# Edits to a minibinder against the molybdopterin synthase sulfur carrier subunit

The target is the molybdopterin synthase sulfur carrier subunit from Microbotryomycetes.

Target sequence: MNVLQITLLFFASVRTSLPSEPYSTTVSLPSDPTPYPISLLRQHLIEQVYPGNQEFKQALLKSAWSVDEEMVDESDEQRVMLKGGEIVCPIPPVSGG

Starting binder sequence: MSEEEKKKILELLEDMREAMKNSPLREKYVARYGKGLSEEEKEEMVEEFEEEIEEAIEEIENQ

Co-folded model of the target and the binder:
Amino acid sequence: MNVLQITLLFFASVRTSLPSEPYSTTVSLPSDPTPYPISLLRQHLIEQVYPGNQEFKQALLKSAWSVDEEMVDESDEQRVMLKGGEIVCPIPPVSGG
Amino acid sequence: MSEEEKKKILELLEDMREAMKNSPLREKYVARYGKGLSEEEKEEMVEEFEEEIEEAIEEIENQ
Repeated sequence: MNVLQITLLFFASVRTSLPSEPYSTTVSLPSDPTPYPISLLRQHLIEQVYPGNQEFKQALLKSAWSVDEEMVDESDEQRVMLKGGEIVCPIPPVSGG
Repeated sequence: MSEEEKKKILELLEDMREAMKNSPLREKYVARYGKGLSEEEKEEMVEEFEEEIEEAIEEIENQ
């Protein structure tokens, strides 16, 4: 019943890896576990939301997470829990050259 | 897209642009991806991200 939802915001190579090049989408999180650790989110998106898209997978695996405009340190991904309603953005690396 | 969706997405993009300018997001972005880069290369990296946001805003405003 209580399906948690988040809003994904897409930029750069993550956005262009998706055929419709969306700016944003709403994603329903798996109900187990609740609250949902962000460390599981990449696999969920790659396997369940956008299956079979290797370009998206590669872009997402290289990306950091931000939650509500705050970057999630790599060491904290297992501790950051999604409760629903967050704005989550995969932020890809951008090198100057 | 509907005008409501457009307004929501623009607000999200504007919030992210502002965060890159005025919050710890900039510092953490540079710390995460800018290791070993010159100060000029770090500035270019941030400018490229800001340009991606600005291009998205322009594209949506033109829809």

All structures and effects on binding are computed, not measured.

## D to R at position 15, M to L at position 16

These helix 1 edits are together predicted to be helpful and are carried forward. Binder D15 sits near the like-charged target E69, whereas R15 forms a salt bridge with it. Binder L16 contacts target I91, where methionine lay against F11 and C89. Turning repulsion into attraction plausibly contributes, although neither edit is isolated.

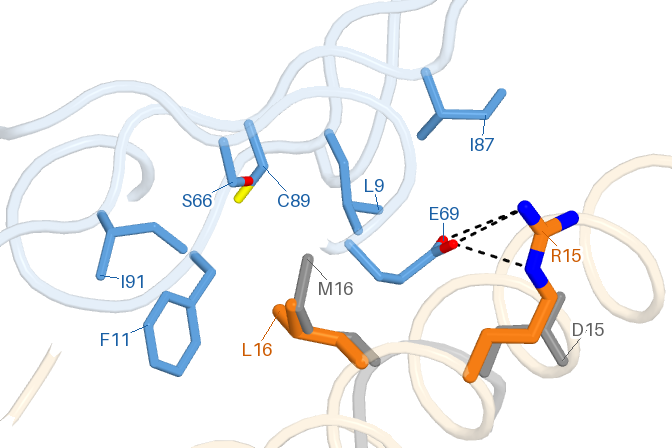
D to R at position 15 and M to L at position 16 near target F11, E69, C89 and I91, with old side chains gray, new ones orange and target residues blue. Each close-up shows one of several predicted models, with close polar atoms joined by dashes; the text counts only contacts that most of the models share.

## L to V at position 12, F to L at position 49, E to F at position 52

Relative to the best design so far, this combination is predicted to be very harmful and is dropped. Binder V12 keeps target I87 but loses L9, and L49 only grazes target I91 and V94, where F49 rested on F11 and I91. Binder F52 adds target A12, apparently too little to offset the reduced hydrophobic packing.

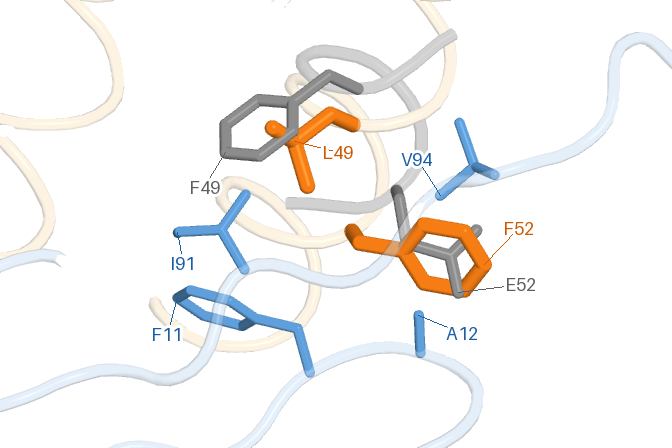
E to F at position 52 and F to L at position 49, with target F11, A12, I91 and V94.

## I to L at position 53

This helix 3 edit is predicted to be harmless but brings no gain, so I53 stays. Both isomers contact target F11, which suggests that the ring tolerates either branching pattern.

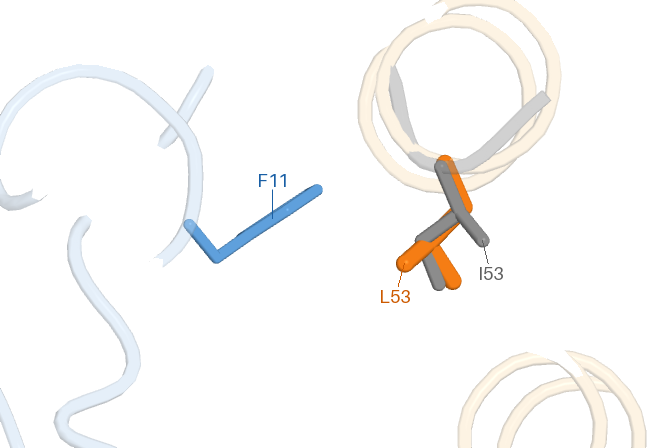
I to L at position 53, beside target F11.

## I to V at position 9, R to W at position 15, Y to W at position 33

The predicted effect is very harmful, and the mutant is discarded. Binder V9 contacts target L9 instead of Y23 and S24, while W15 touches target E69 without a salt bridge. Binder W33 loses the tyrosine's hydrogen bonds to the backbone of target K62, A64 and I91, along with its packing against P92. Any of these changes could contribute.

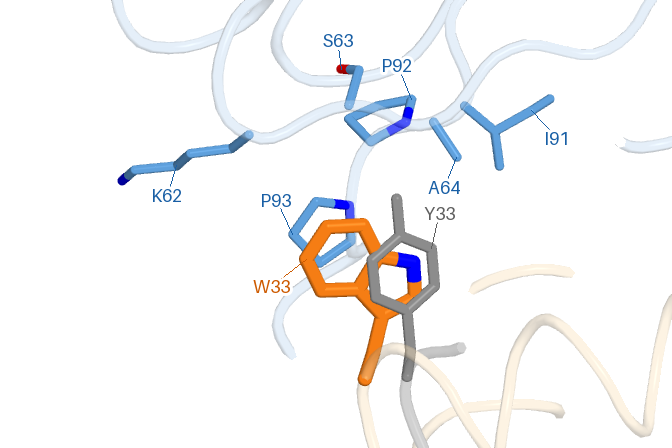
Y to W at position 33, with target K62, S63, A64, P92 and P93.

## R to M at position 15, A to I at position 19

This helix 1 pair is predicted to be very harmful and is not kept. Both binder positions still contact target E69, but the salt bridge disappears. Surrounding a carboxylate with nonpolar side chains while removing its countercharge is a likely cost.

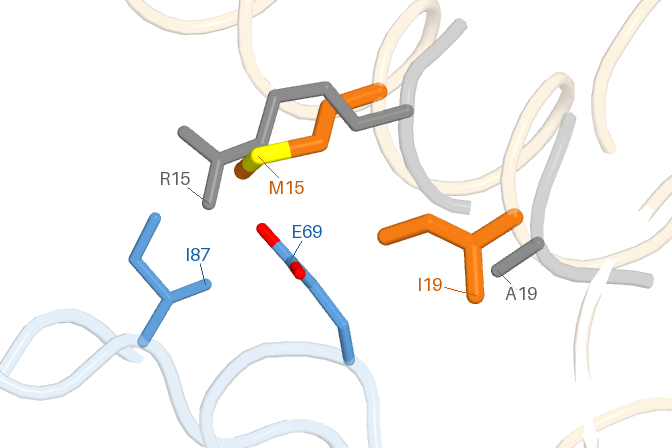
R to M at position 15 and A to I at position 19, near target E69 and I87.

## A to E at position 56

Predicted to be helpful, this edit joins the best design so far. Binder A56, in helix 3, scarcely reaches target Y23. The longer glutamate lies against target F11, R15 and Y23, hydrogen-bonds to the A12 backbone and forms a salt bridge with target R15. Its reach and charge both appear to suit this site.

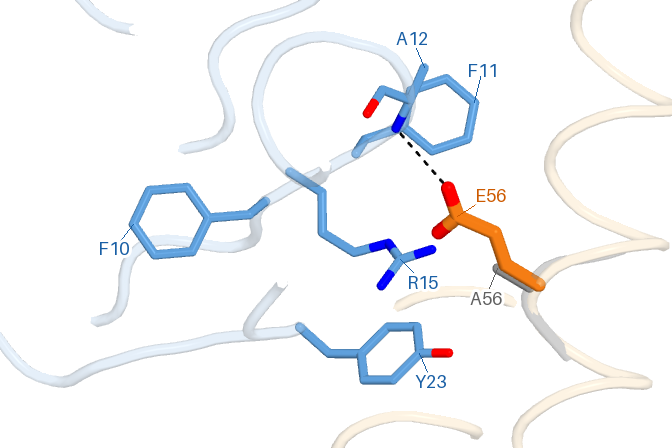
A to E at position 56, with target F11, A12, R15 and Y23.

## I to T at position 9, Y to I at position 29, E to Q at position 59

Together these edits are predicted to be harmful, and none is retained. Binder T9 gains a hydrogen bond to target S24. Binder I29 keeps target I91 and adds M71, but cannot make the tyrosine's hydrogen bond to the V94 backbone. Binder Q59 replaces the salt bridge to target R15 with a hydrogen bond. The polar losses may outweigh the gains.

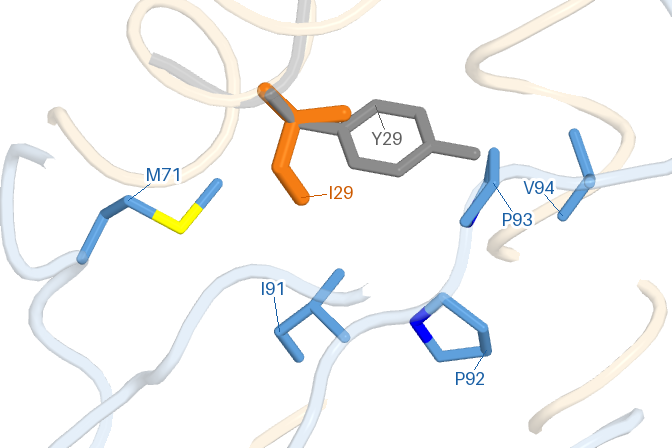
Y to I at position 29, with target M71, I91 and V94.

## R to H at position 15, Y to V at position 29

This pair is set aside, as it is predicted to be very harmful. Binder H15, shorter than arginine and mostly neutral, hardly meets target E69. Binder V29 contacts target M71 instead of I91 and the V94 backbone. Both helix 1 and helix 2 thus seem to lose an anchor.

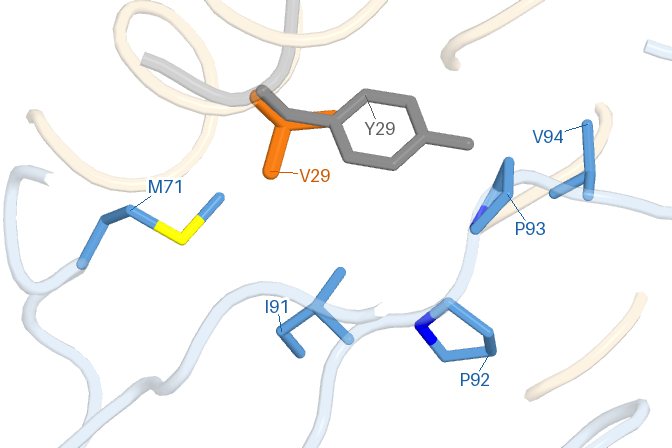
Y to V at position 29, with target M71, I91 and V94.

## L to V at position 25, K to R at position 28

These helix 2 edits are predicted to be very harmful and are dropped. Both binder positions remain against target M71, but R28 trades the lysine's salt bridge with target D73 for a hydrogen bond to the M71 backbone. The lost charge pair may matter, though the contacts do not fully explain so large an effect.

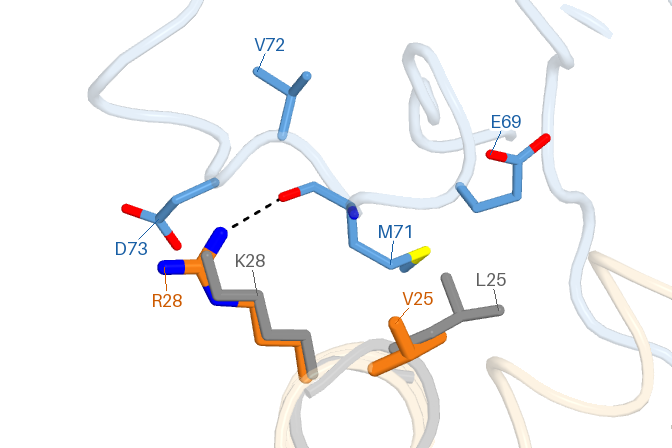
K to R at position 28 and L to V at position 25, near target M71 and D73.

## L to Y at position 13

The edit is predicted to be harmless, with no clear benefit, and L13 stays for the next mutant. Binder Y13 keeps the contact with target L9, adds Y23 and hydrogen-bonds to the F10 backbone. Binder E56 meanwhile loses target F11, which may cancel the gain.

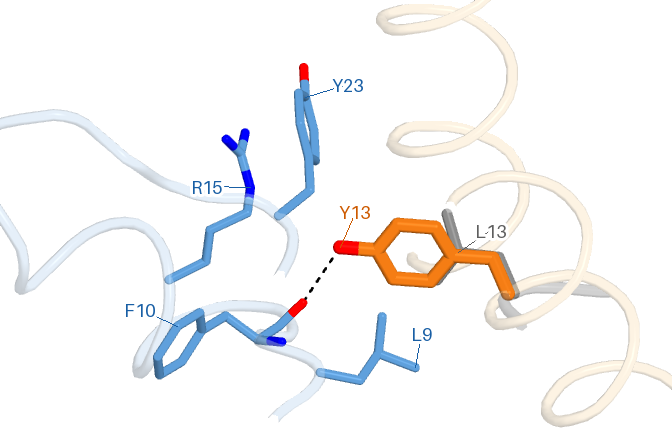
L to Y at position 13, with target L9, F10 and Y23.

## Y to F at position 33

This edit is predicted to be harmless, leaving the design about level, and is not adopted. Binder F33 gives up the hydrogen bonds to the backbone of target K62, A64 and I91, yet sits against S63, A64, P92 and P93. The ring therefore seems more important than its hydroxyl.

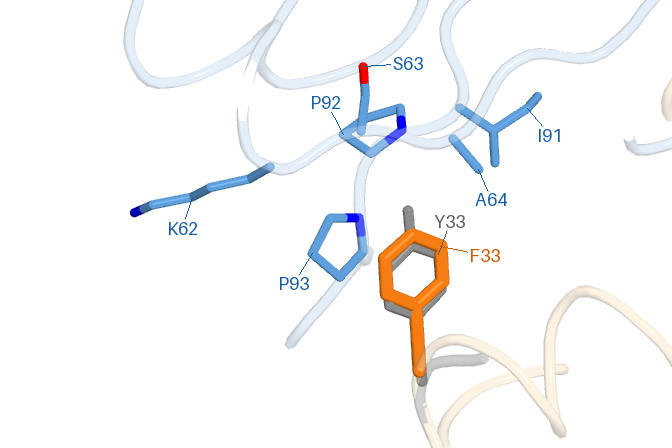
Y to F at position 33, with target S63, A64, P92 and P93.

## Y to V at position 33, E to M at position 52

A very harmful effect is predicted, and the mutant is discarded. Before the edits, binder Y33 rests on target P92 and P93, and binder E52 on target F11 and A12. The mutant cannot be placed reliably on the target, so its contacts are unknown and loss of the ring is only a possible cause.

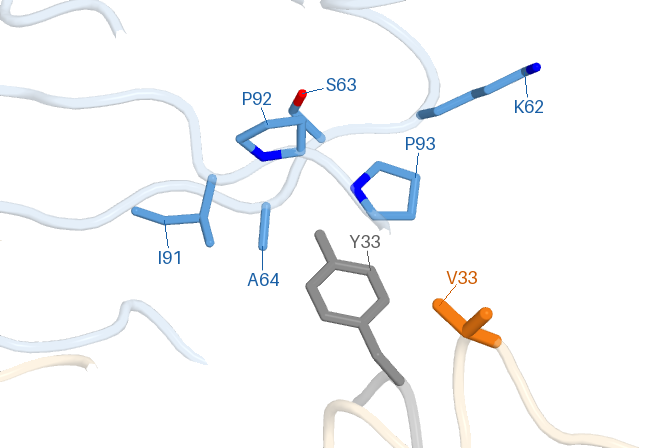
Y to V at position 33, with target A64, I91, P92 and P93.

## R to L at position 15, E to H at position 52, I to L at position 53

This set is predicted to be harmful and is not kept. Binder L15 cannot form the salt bridge with target E69, and H52 keeps target F11 while exchanging A12 for V94. Binder L53 still meets target F11 and is tolerated alone, so the other edits are the likelier causes.

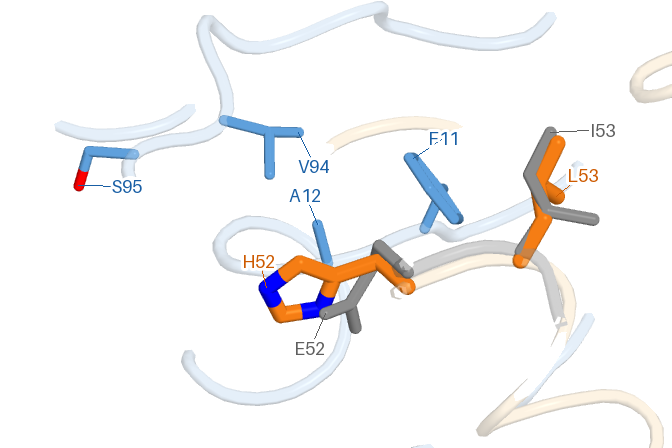
E to H at position 52 and I to L at position 53, near target F11, A12 and V94.

## K to Y at position 28, E to Q at position 48, E to S at position 56

The combination is predicted to be very harmful and is dropped. Binder Y28 touches target D73 without a salt bridge, while Q48 preserves the contact with target S95. Binder S56 retains only target Y23, losing F11, the A12 hydrogen bond and the R15 salt bridge. Removing charge pairs from both helices probably accounts for much of the decline.

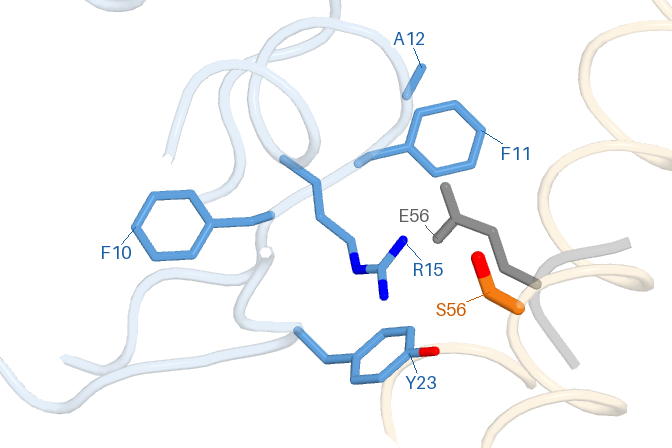
E to S at position 56, with target F11, A12, R15 and Y23.

## A to K at position 31

The edit is predicted to be harmless and offers no advantage, so A31 stays. Neither side chain at this helix 2 position makes a lasting contact with the target, consistent with the unchanged outcome.

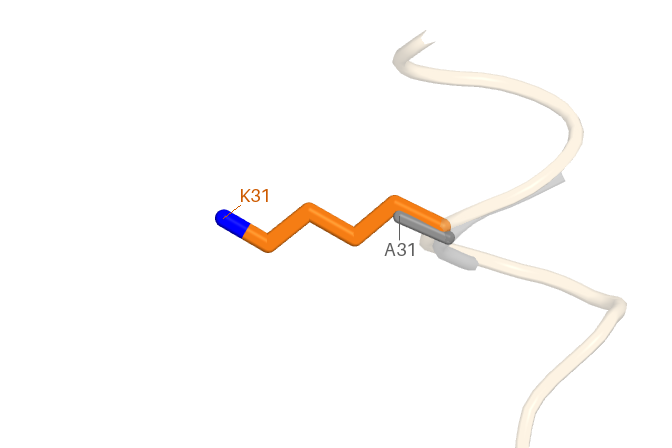
A to K at position 31, with no target residue near enough to draw.

## L to Y at position 13, M to F at position 20, I to V at position 60

Jointly these edits are predicted to be helpful, and all are carried forward. Binder Y13 again adds target Y23 and the F10 backbone hydrogen bond. Binder V60 stays on target Y23, which gains binder Q63 as a partner but loses E56 and E59. Binder position 20 has no stable target contact before or after. Since Y13 alone is neutral, the benefit seems to need at least one other edit, for reasons the contacts leave unclear.

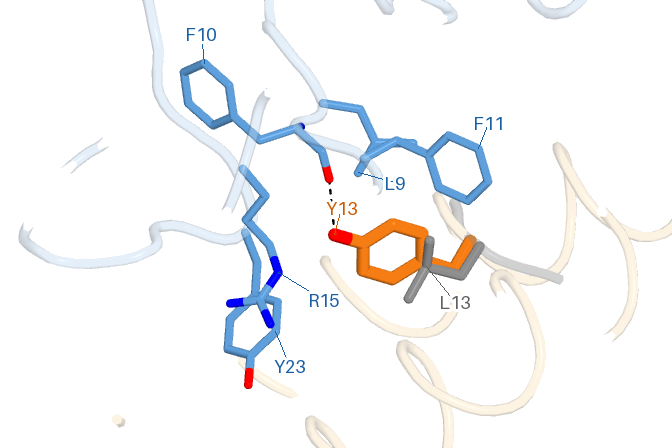
L to Y at position 13, with target L9, F10, F11 and Y23.

## F to M at position 49, E to H at position 59

These helix 3 edits are predicted to be harmful and are not retained. Binder M49 keeps target F11 but shifts from I91 to V94. Binder H59 hydrogen-bonds to target Y23 instead of pairing with target R15. Losing the rigid ring, the negative charge or both may be responsible.

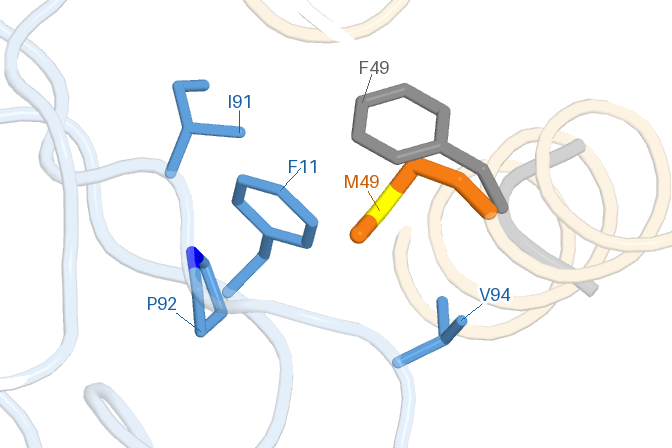
F to M at position 49, with target F11, I91 and V94.

## E to K at position 14, Y to F at position 33

This pair is predicted to be harmless, with no net change, and is not adopted. Binder position 14 makes no persistent target contact with either charge. Binder F33 loses the backbone hydrogen bonds but lies against target A64, P92 and P93, which again appears sufficient.

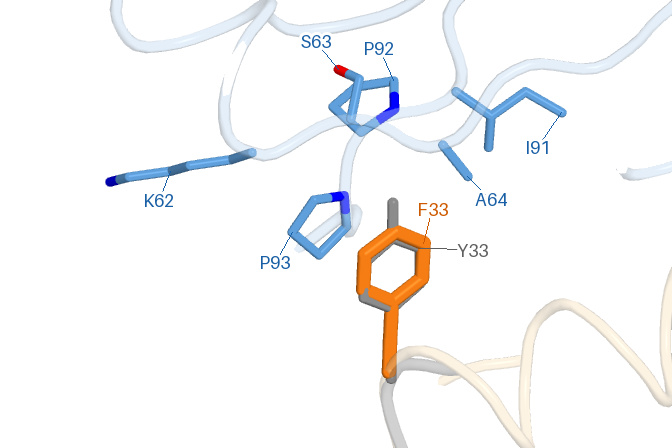
Y to F at position 33, near target A64, P92 and P93.

## Y to F at position 33, I to L at position 53

Predicted to be harmless but no improvement, these edits are left out. Binder F33 stays on target P92 and P93 without the tyrosine's hydrogen bonds, and binder L53 stays on target F11. The result matches the tolerance of each edit alone.

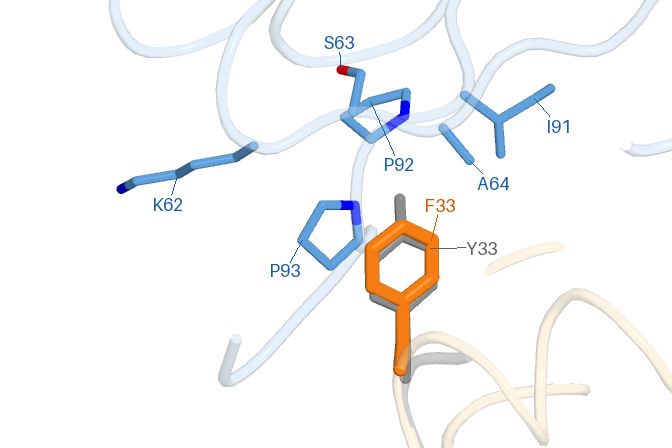
Y to F at position 33, with target K62, A64, I91, P92 and P93.

## The final design and what the predictions favor

The best design overall carries D to R at position 15, M to L at position 16, A to E at position 56, L to Y at position 13, M to F at position 20 and I to V at position 60. It is predicted to be far better than the start, with a confidently modelled interface.

Final binder sequence: MSEEEKKKILELYERLREAFKNSPLREKYVARYGKGLSEEEKEEMVEEFEEEIEEEIEEVENQ

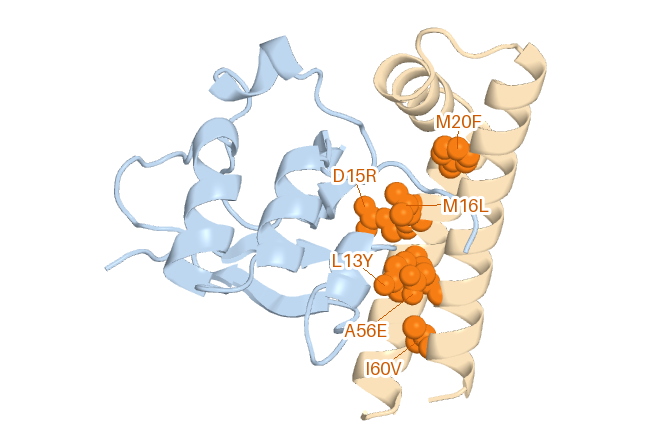
The final complex, with the target pale blue, the binder pale orange and side chains that differ from the start as orange spheres.

The predictions favor hydrophobic packing flanked by complementary charges. Binder L12 and Y13 cover target L9, binder F49 and I53 cover target F11, and binder L16, Y29 and F49 meet target I91. Binder position 53 accepts isoleucine or leucine, and position 33 accepts tyrosine or phenylalanine against target P92 and P93. The favored charges are arginine at binder position 15, facing target E69, and glutamates at binder positions 56 and 59, facing target R15. Of these, only E56 is supported by an isolated edit. Binder L25 and K28 are best kept beside target M71.

The predictions disfavor removing those charges, shrinking binder L12, L25, Y29 or F49, and placing valine or tryptophan at position 33. Each warning comes from mutants with several edits, so the individual costs remain uncertain.